# Nanobody substitutions against a Streptomyces STAS domain-containing protein

The target was a STAS domain-containing protein from Streptomyces.

Target sequence: MTGEDRTGQVACTRTDDGHSFYRGPGDADVFRQPTGPDGTARVRASGEFDMESVSGLVQALADARDEGATRVMLDLSGVTFGDSTFLNVLIRTHRSGELVLVGDSPRHLRKLFELTGTEHLFRHVRTS

Starting nanobody, numbered sequentially along the chain: EVQLVESGGGLVQAGGSLRLSCVASGITIGGNILAWYRQPPGNERDWVATILDDITLYADSVKGRFTVSRDNAKNTLYLQMNSLEPEDTATYYCWDNRGDIWGQGTLVTVSS

Backbone model:
């Protein structure tokens, strides 16, 4: 298995406009725009993310950093479930560079952030 | 059955130290998000500290004084509390994310 070809069975395709789509196991989907000239990568996640389904998100965030992104704007509004594995990915992404959570986080994610004391760790930008 | 049981609370003078324990049964805590909370008399529960893998996080009010740790072999979460202040008086609870469960709490009273 080569490292580029094997991302934990994550299918990654480019859309016609040059964005990247990552389909993880189940319905855990991630959409990534190319990193802009200001160093910002925009990533949107939808579906359920746990140890078995998080690989697409991990790959998308890694690809953004490999493109030179210094800031990741991550939209979690479509995330229907996230557990400790999902939170670990967010914390590690925050520690490796600027991470901004955009949009309204779903209630169960807000509860996870509150109960774990991580709500104030992340910068939140509501775009309603 | 999943249970979390806190212990180690008691009466201590300001400036003193206590070590709290939270023993889990019915669930293995390795790899989980574990947290300490406290509830001062007549107030809401406040977050104190979180441990996730090798990541530790602390409320500003306890940074440098409290240390969260765990011993996976003993299935136990710890909170080392140093330089205690009267404002640290509270019932302390542990919480496990995987089971979404709380312990029954252990009372810490810090006298001036």
């Amino acid at each position: 298995m080569t490292g580029e070809d094997r991302t934990g069975q994550v299918a990654c395709t480019r859309t016609d406009d040059g964005h990247s789509f990552y389909r993880g196991p189940g319905d855990a989907d991630v959409f990534r725009q190319p990193t802009g000239p200001d160093g910002t990568a925009r990533v949107r996640a939808s579906g359920e993310f746990d140890m078995e389904s998080v690989s697409g998100l991990v790959q998308a965030l890694a690809d953004a950093r490999d493109e030179g992104a210094t800031r990741v704007m991550l939209d979690l509004s479509g995330v229907t479930f996230g557990d400790s594995t999902f939170l670990n990915v967010l914390i590690r992404t925050h520690r490796s560079g600027e991470l901004v959570l955009v949009g309204d986080s779903p209630r169960h994610l807000r509860k996870l952030f509150e109960l774990t004391g991580t709500e104030h760790l992340f910068r939140h930008v509501r775009t309603s | 059955e999943v249970q979390l049981v806190e212990s180690g609370g008691g009466l201590v003078q300001a400036g003193g130290s206590l070590r709290l324990s939270c023993v889990a049964s019915g669930i293995t805590i390795g790899g989980n998000i574990l947290a300490w909370y406290r509830q001062p008399p007549g107030n809401e529960r406040d977050w104190v500290a979180t441990i996730l893998d090798d990541i530790t996080l602390y409320a500003d009010s306890v940074k440098g004084r409290f240390t969260v740790s765990r011993d996976n072999a003993k299935n136990t979460l710890y909170l080392q509390m140093n330089s205690l202040e009267p404002e640290d008086t509270a019932t302390y609870y542990c919480w496990d994310n995987r089971g979404d469960i709380w312990g029954q709490g252990t009372l810490v009273t810090v006298s001036s």

All structures and binding outcomes here were computed, and none has experimental support.

## Candidate 1: L57R

The binder's L57, in CDR2, only grazed the target's R95, T116 and T118. L57R gave a far worse predicted binder than the starting design, which remained the incumbent. The variant could not be placed reliably on the target. A positive charge near R95 may have been unwelcome, though losing the leucine could itself have been the problem.

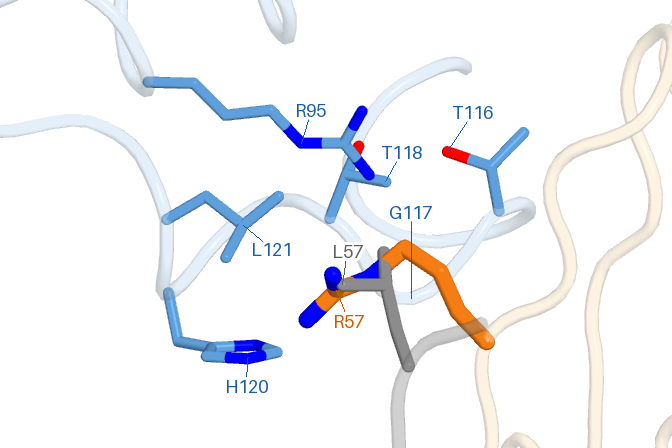
L57R near target R95, T116 and T118, with the old side chain gray, the new one orange and target residues blue. These views use one predicted model apiece and draw its polar contacts as dashes; a bond that most other predictions lack is treated as absent in the text.

## Candidate 2: D53Y/T56A

In the binder's CDR2, D53 hydrogen-bonded to the target's N88, and T56 brushed R95. In the D53Y/T56A variant, the binder's predicted hold was essentially unchanged, so the incumbent stayed. Y53 lay against the target's S84 and N88 and hydrogen-bonded to T85, while A56 made no lasting contact. Trading one hydrogen bond for another may have been an even exchange, but the substitutions could also have offset each other.

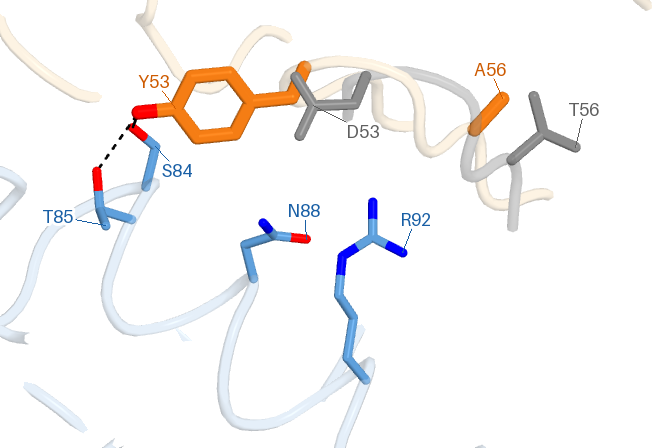
D53Y/T56A with target S84, T85, N88 and R92.

## Candidate 3: I33F/L52F

The binder's I33, in CDR1, rested on the target's S84, L87 and T116, and its L52, in CDR2, on N88 and I91. With I33F/L52F in place, the binder was predicted to bind far more loosely, and the pair was dropped. No trustworthy pose emerged. The rings plausibly overfilled a space suited to aliphatic side chains, though neither could be blamed individually.

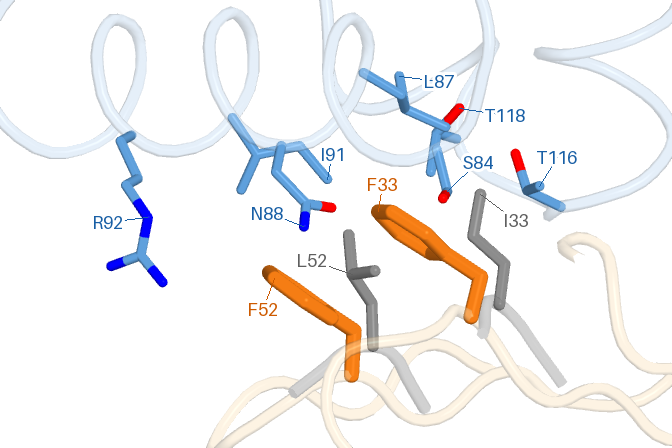
I33F/L52F with target S84, L87, N88, I91 and T116.

## Candidate 4: I55Y

I55, in the binder's CDR2, packed against I91 on a target helix. Under I55Y, predicted binding was much worse, and the isoleucine stayed. The model found no convincing arrangement for the complex. I suspect that a long, flat tyrosine could not reproduce the compact fit between isoleucines.

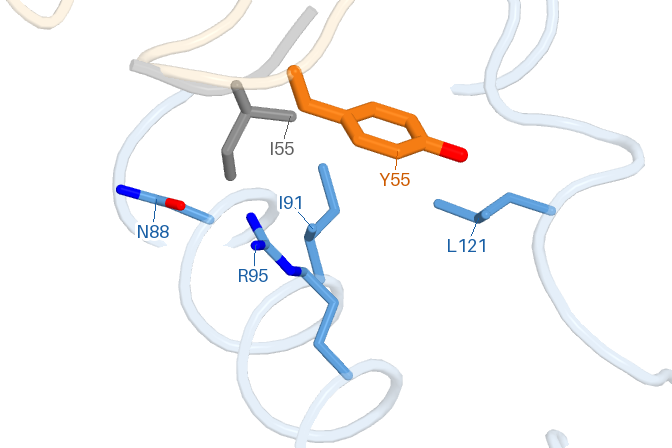
I55Y beside target N88, I91 and R95.

## Candidate 5: L52D

L52D put a carboxylate where the binder's leucine had covered the target's N88 and I91. My reading of the prediction was that it weakened binding, so the incumbent stood. The pose became uncertain. Burying a charge against a partly nonpolar surface means stripping away its water with little in return, which probably accounted for the loss.

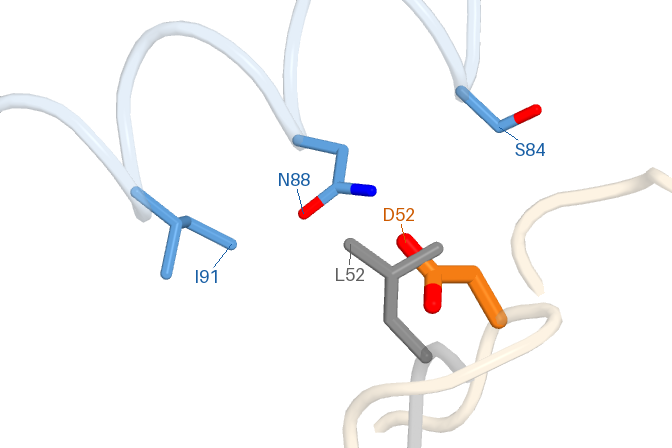
L52D with target S84, N88 and I91.

## Candidate 6: I55L

I55L exchanged the binder residue lying against the target's I91 for its isomer. The result was a worse predicted binder, and it was set aside. No dependable pose was found. Leucine is about as large and hydrophobic as isoleucine but branches farther from the backbone, so shape seemed to matter here.

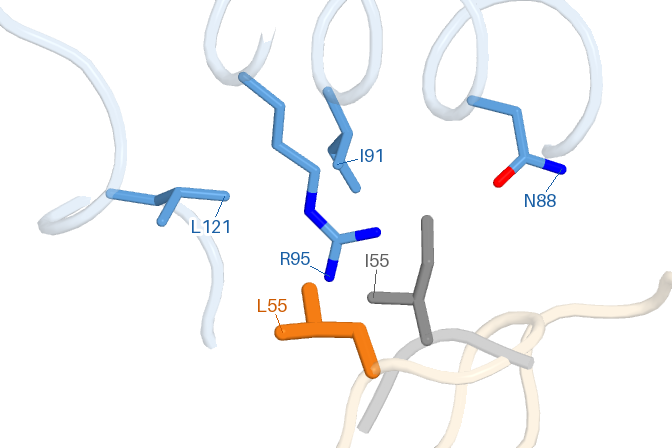
I55L beside target N88, I91 and R95.

## Candidate 7: L57S

L57S put a small polar residue in place of the binder's leucine, which lightly touched the target's R95, T116 and T118. In this variant the modelled hold was far weaker, and L57 was kept. The binder had no well-defined placement. Since serine and arginine both did badly, charge alone was an unlikely explanation. The leucine's slight contacts did not account for its importance; it may have supported the neighboring binder surface.

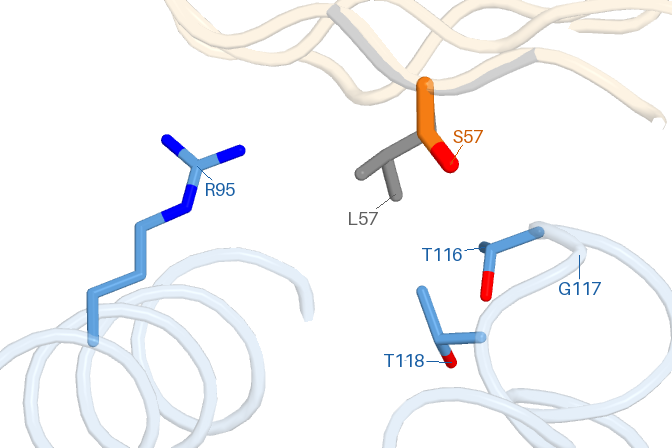
L57S laid onto the earlier design's pose, with target R95, T116, G117 and T118.

## Candidate 8: G31S/L52I

The binder's G31, in CDR1, skimmed the target's S84, while L52 lay on N88 and I91. Once G31S/L52I was introduced, the binder was predicted to bind about as before, and the incumbent was retained. S31 still only skimmed S84, and I52 packed against S84 and L87 instead. Position 52 apparently tolerated another branched aliphatic residue, at least alongside S31.

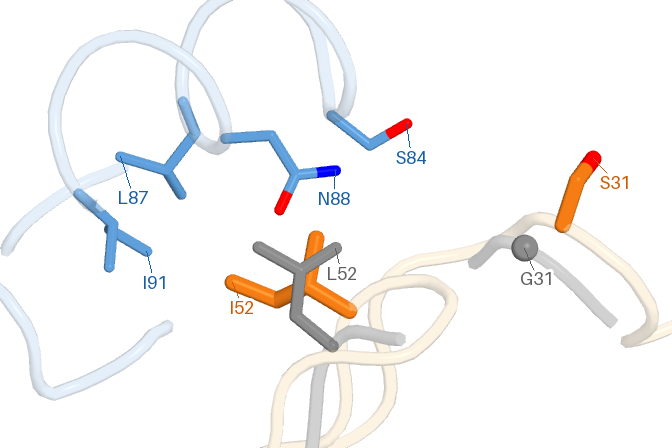
G31S/L52I with target S84, L87, N88 and I91.

## Candidate 9: G31N

G31N added an amide side chain to the binder where glycine had made only glancing contact with the target's S84. Under G31N, computed binding was largely unaffected, and the starting design remained the incumbent. N31 formed a backbone hydrogen bond to S84, and the binder's I55 picked up packing against R92. Evidently these additions were worth little in this setting.

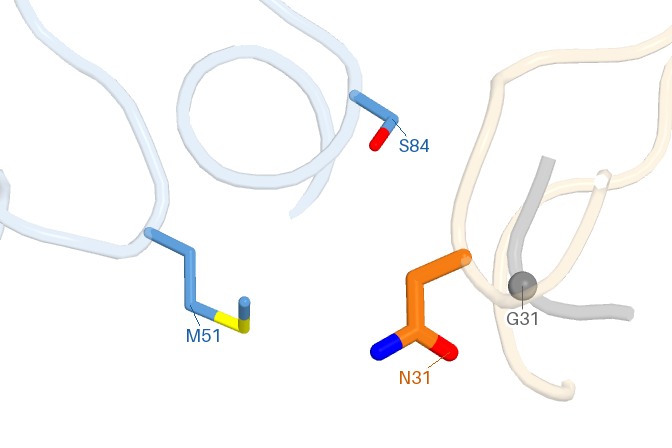
G31N with target M51 and S84.

## Candidate 10: D53Q

D53Q replaced the binder's aspartate, hydrogen-bonded to the target's N88, with a longer, neutral residue. I read the prediction as stronger binding, and this candidate became the incumbent. Q53 hydrogen-bonded to both T85 and N88 and also packed against N88. Glutamine has extra reach and can both donate and accept hydrogen bonds, which probably suited this polar stretch of helix. The earlier tyrosine had reached T85 but given up the bond to N88.

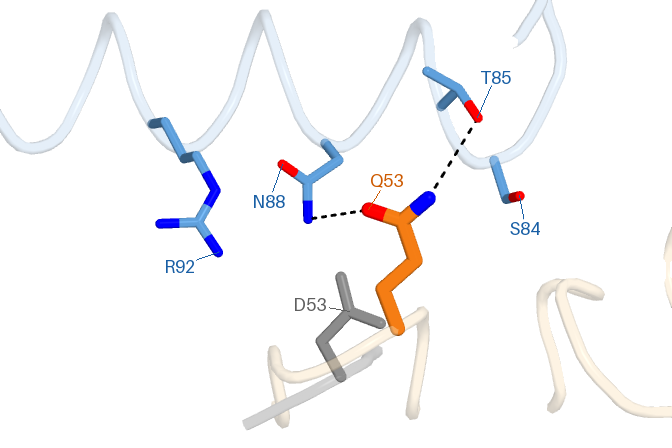
D53Q with target S84, T85, N88 and R92.

## Candidate 11: N32L/L52F

In the new incumbent, the binder's N32, in CDR1, made marginal contact with the target's S84, and L52 spanned S84, L87, N88 and I91. N32L/L52F produced a worse predicted binder and was not carried forward. L32 had no persistent target contact, and F52 kept only L87 and N88, although the binder's L57 gained packing against the target's L121. Both candidates containing F52 had lost ground, suggesting an awkward fit for the ring, but neither isolated it.

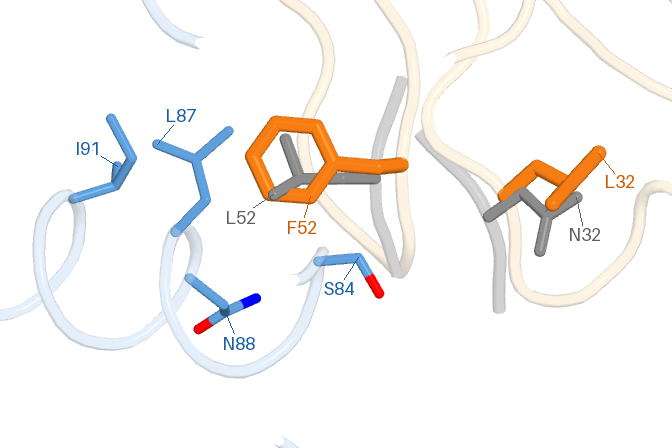
N32L/L52F with target S84, L87, N88 and I91.

## Candidate 12: N32D/L52V

N32D/L52V changed the same binder residues, the asparagine grazing the target's S84 and the leucine covering S84, L87, N88 and I91. In this variant the predicted hold was stronger, and it became the incumbent, with Q53 retained. D32 made no steady target contact. V52 packed against S84, L87 and N88, and the binder's I55 gained contact with R92. The smaller valine may have let CDR2 settle against the helix, but an indirect effect of D32 could not be excluded.

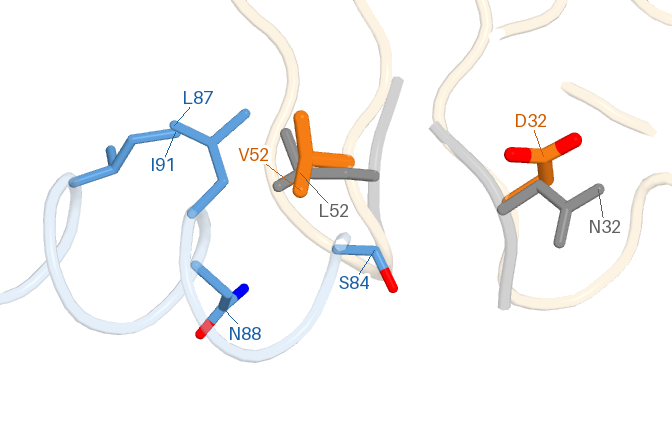
N32D/L52V with target S84, L87, N88 and I91.

## Candidate 13: I33T/W95M

The binder's I33 sat against the target's S84, L87 and T116, and its W95, in CDR3, against L115 and T116. With I33T/W95M installed, the binder was expected to bind much more loosely, so the incumbent stayed. T33 made a backbone hydrogen bond to S84 and kept T116 but lost L87. M95 retained only L115, and the binder's I55 lost its packing on N88. Together, the smaller side chains probably left the hydrophobic center underfilled.

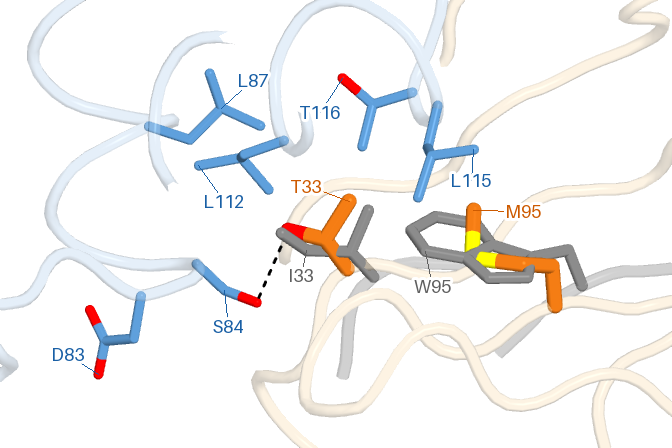
I33T/W95M with target S84, L87, L115 and T116.

## Candidate 14: I55L

I55L was tried on the current incumbent, whose I55 packed against the target's N88, I91 and R92. Under this substitution, predicted binding was worse, and the isoleucine was kept. L55 touched the same residues, so the contacts did not explain the loss. Isoleucine's branch next to the backbone may have given a closer fit or a steadier loop.

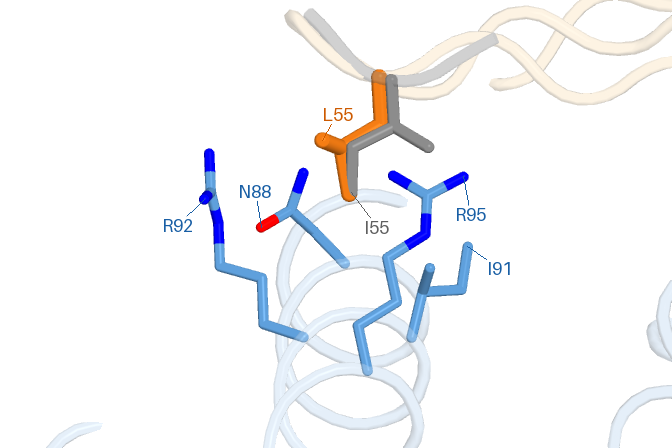
I55L with target N88, I91, R92 and R95.

## Candidate 15: I55Y

I55Y placed an aromatic ring where the binder's isoleucine met the target's N88, I91 and R92. My reading was that it greatly weakened predicted binding, leaving the incumbent in place. Y55 kept those neighbors and even reached R95. Touching more of the target evidently did not mean fitting it better, and the ring's bulk may have strained the packing.

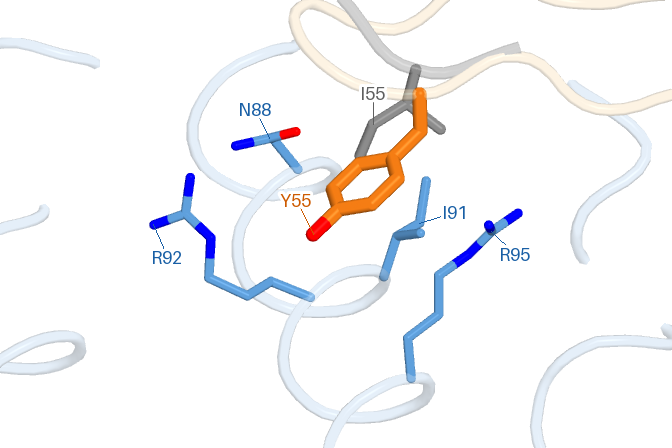
I55Y with target N88, I91, R92 and R95.

## Candidate 16: T56Y

The binder's T56 had only a faint contact with the target's R95. T56Y made a worse predicted binder and was discarded. Y56 engaged R95 no more than threonine had, so the contacts offered no explanation. With alanine apparently tolerated earlier, alongside D53Y, the cost may have come from accommodating a large ring in CDR2.

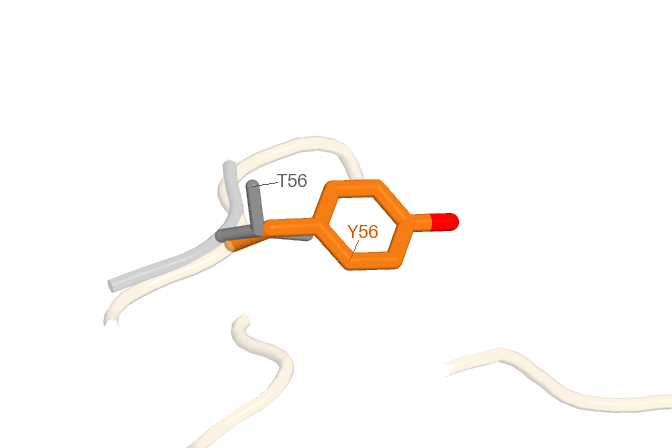
T56Y, with no target residue close enough to be drawn.

## Candidate 17: G31N

G31N was tried on the incumbent carrying D32, V52 and Q53, where the binder's G31 already made a backbone hydrogen bond to the target's S84. In this variant the predicted hold was stronger, and it became the incumbent. N31 kept the same bond, so no new contact at this position explained the gain. Asparagine may have steadied CDR1 in these altered surroundings. It had made little difference in the starting design, so its value depended on the other substitutions.

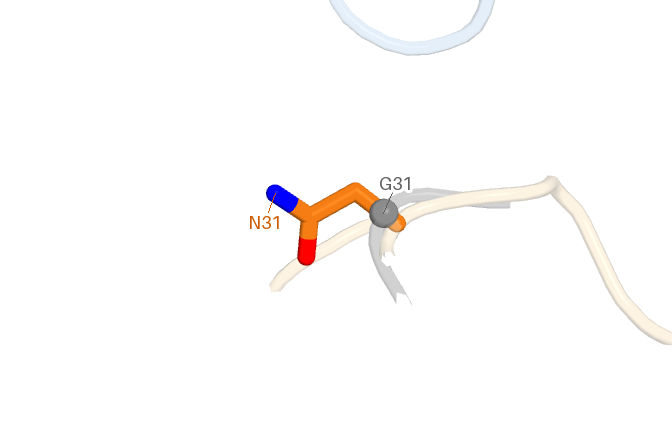
G31N, with no target residue near enough to appear.

## What this target wants from a binder

The best design carried G31N/N32D/L52V/D53Q. It was predicted to bind far better than the starting nanobody, with a confidently modelled interface.

Final sequence: EVQLVESGGGLVQAGGSLRLSCVASGITIGNDILAWYRQPPGNERDWVATIVQDITLYADSVKGRFTVSRDNAKNTLYLQMNSLEPEDTATYYCWDNRGDIWGQGTLVTVSS

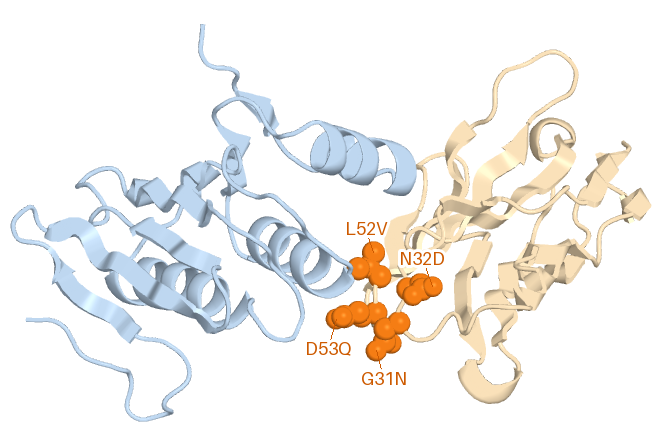
The whole final complex, with the target pale blue, the binder pale orange and the side chains that differ from the start as orange spheres.

The predictions favored a well-filled hydrophobic center around the target's L87, L115 and T116. The binder's I33 covered S84, L87 and T116, and its W95 covered L115 and T116. Shrinking both together was costly. Y37 and W47 of the framework, with T50 of CDR2, packed against the target's stretch from L115 to G117 and hydrogen-bonded to the backbone from E114 to T116. They were never varied, so their importance was inferred from the model.

Along the target helix from S84 to R92, the predictions favored compact aliphatic side chains with polar partners beside them. Binder position 52 did best as valine, in company with D32, and position 55 as isoleucine, against N88, I91 and R92. Position 53 favored glutamine, which in the final model hydrogen-bonded to T85 and packed against S84 and N88. The binder's D54 supplied the hydrogen bond to N88 and a salt bridge to R92, and its D100 paired with the target's K111, though neither was varied. Asparagine at binder position 31 helped only after the other substitutions were in place.

The predictions argued against aspartate at binder position 52, leucine or tyrosine at 55, tyrosine at 56, and arginine or serine in place of L57, however peripheral that leucine looked. Phenylalanine at 33 or 52 was also suspect, although it was only tried in pairs of substitutions. Close fit appeared to count for more than added bulk.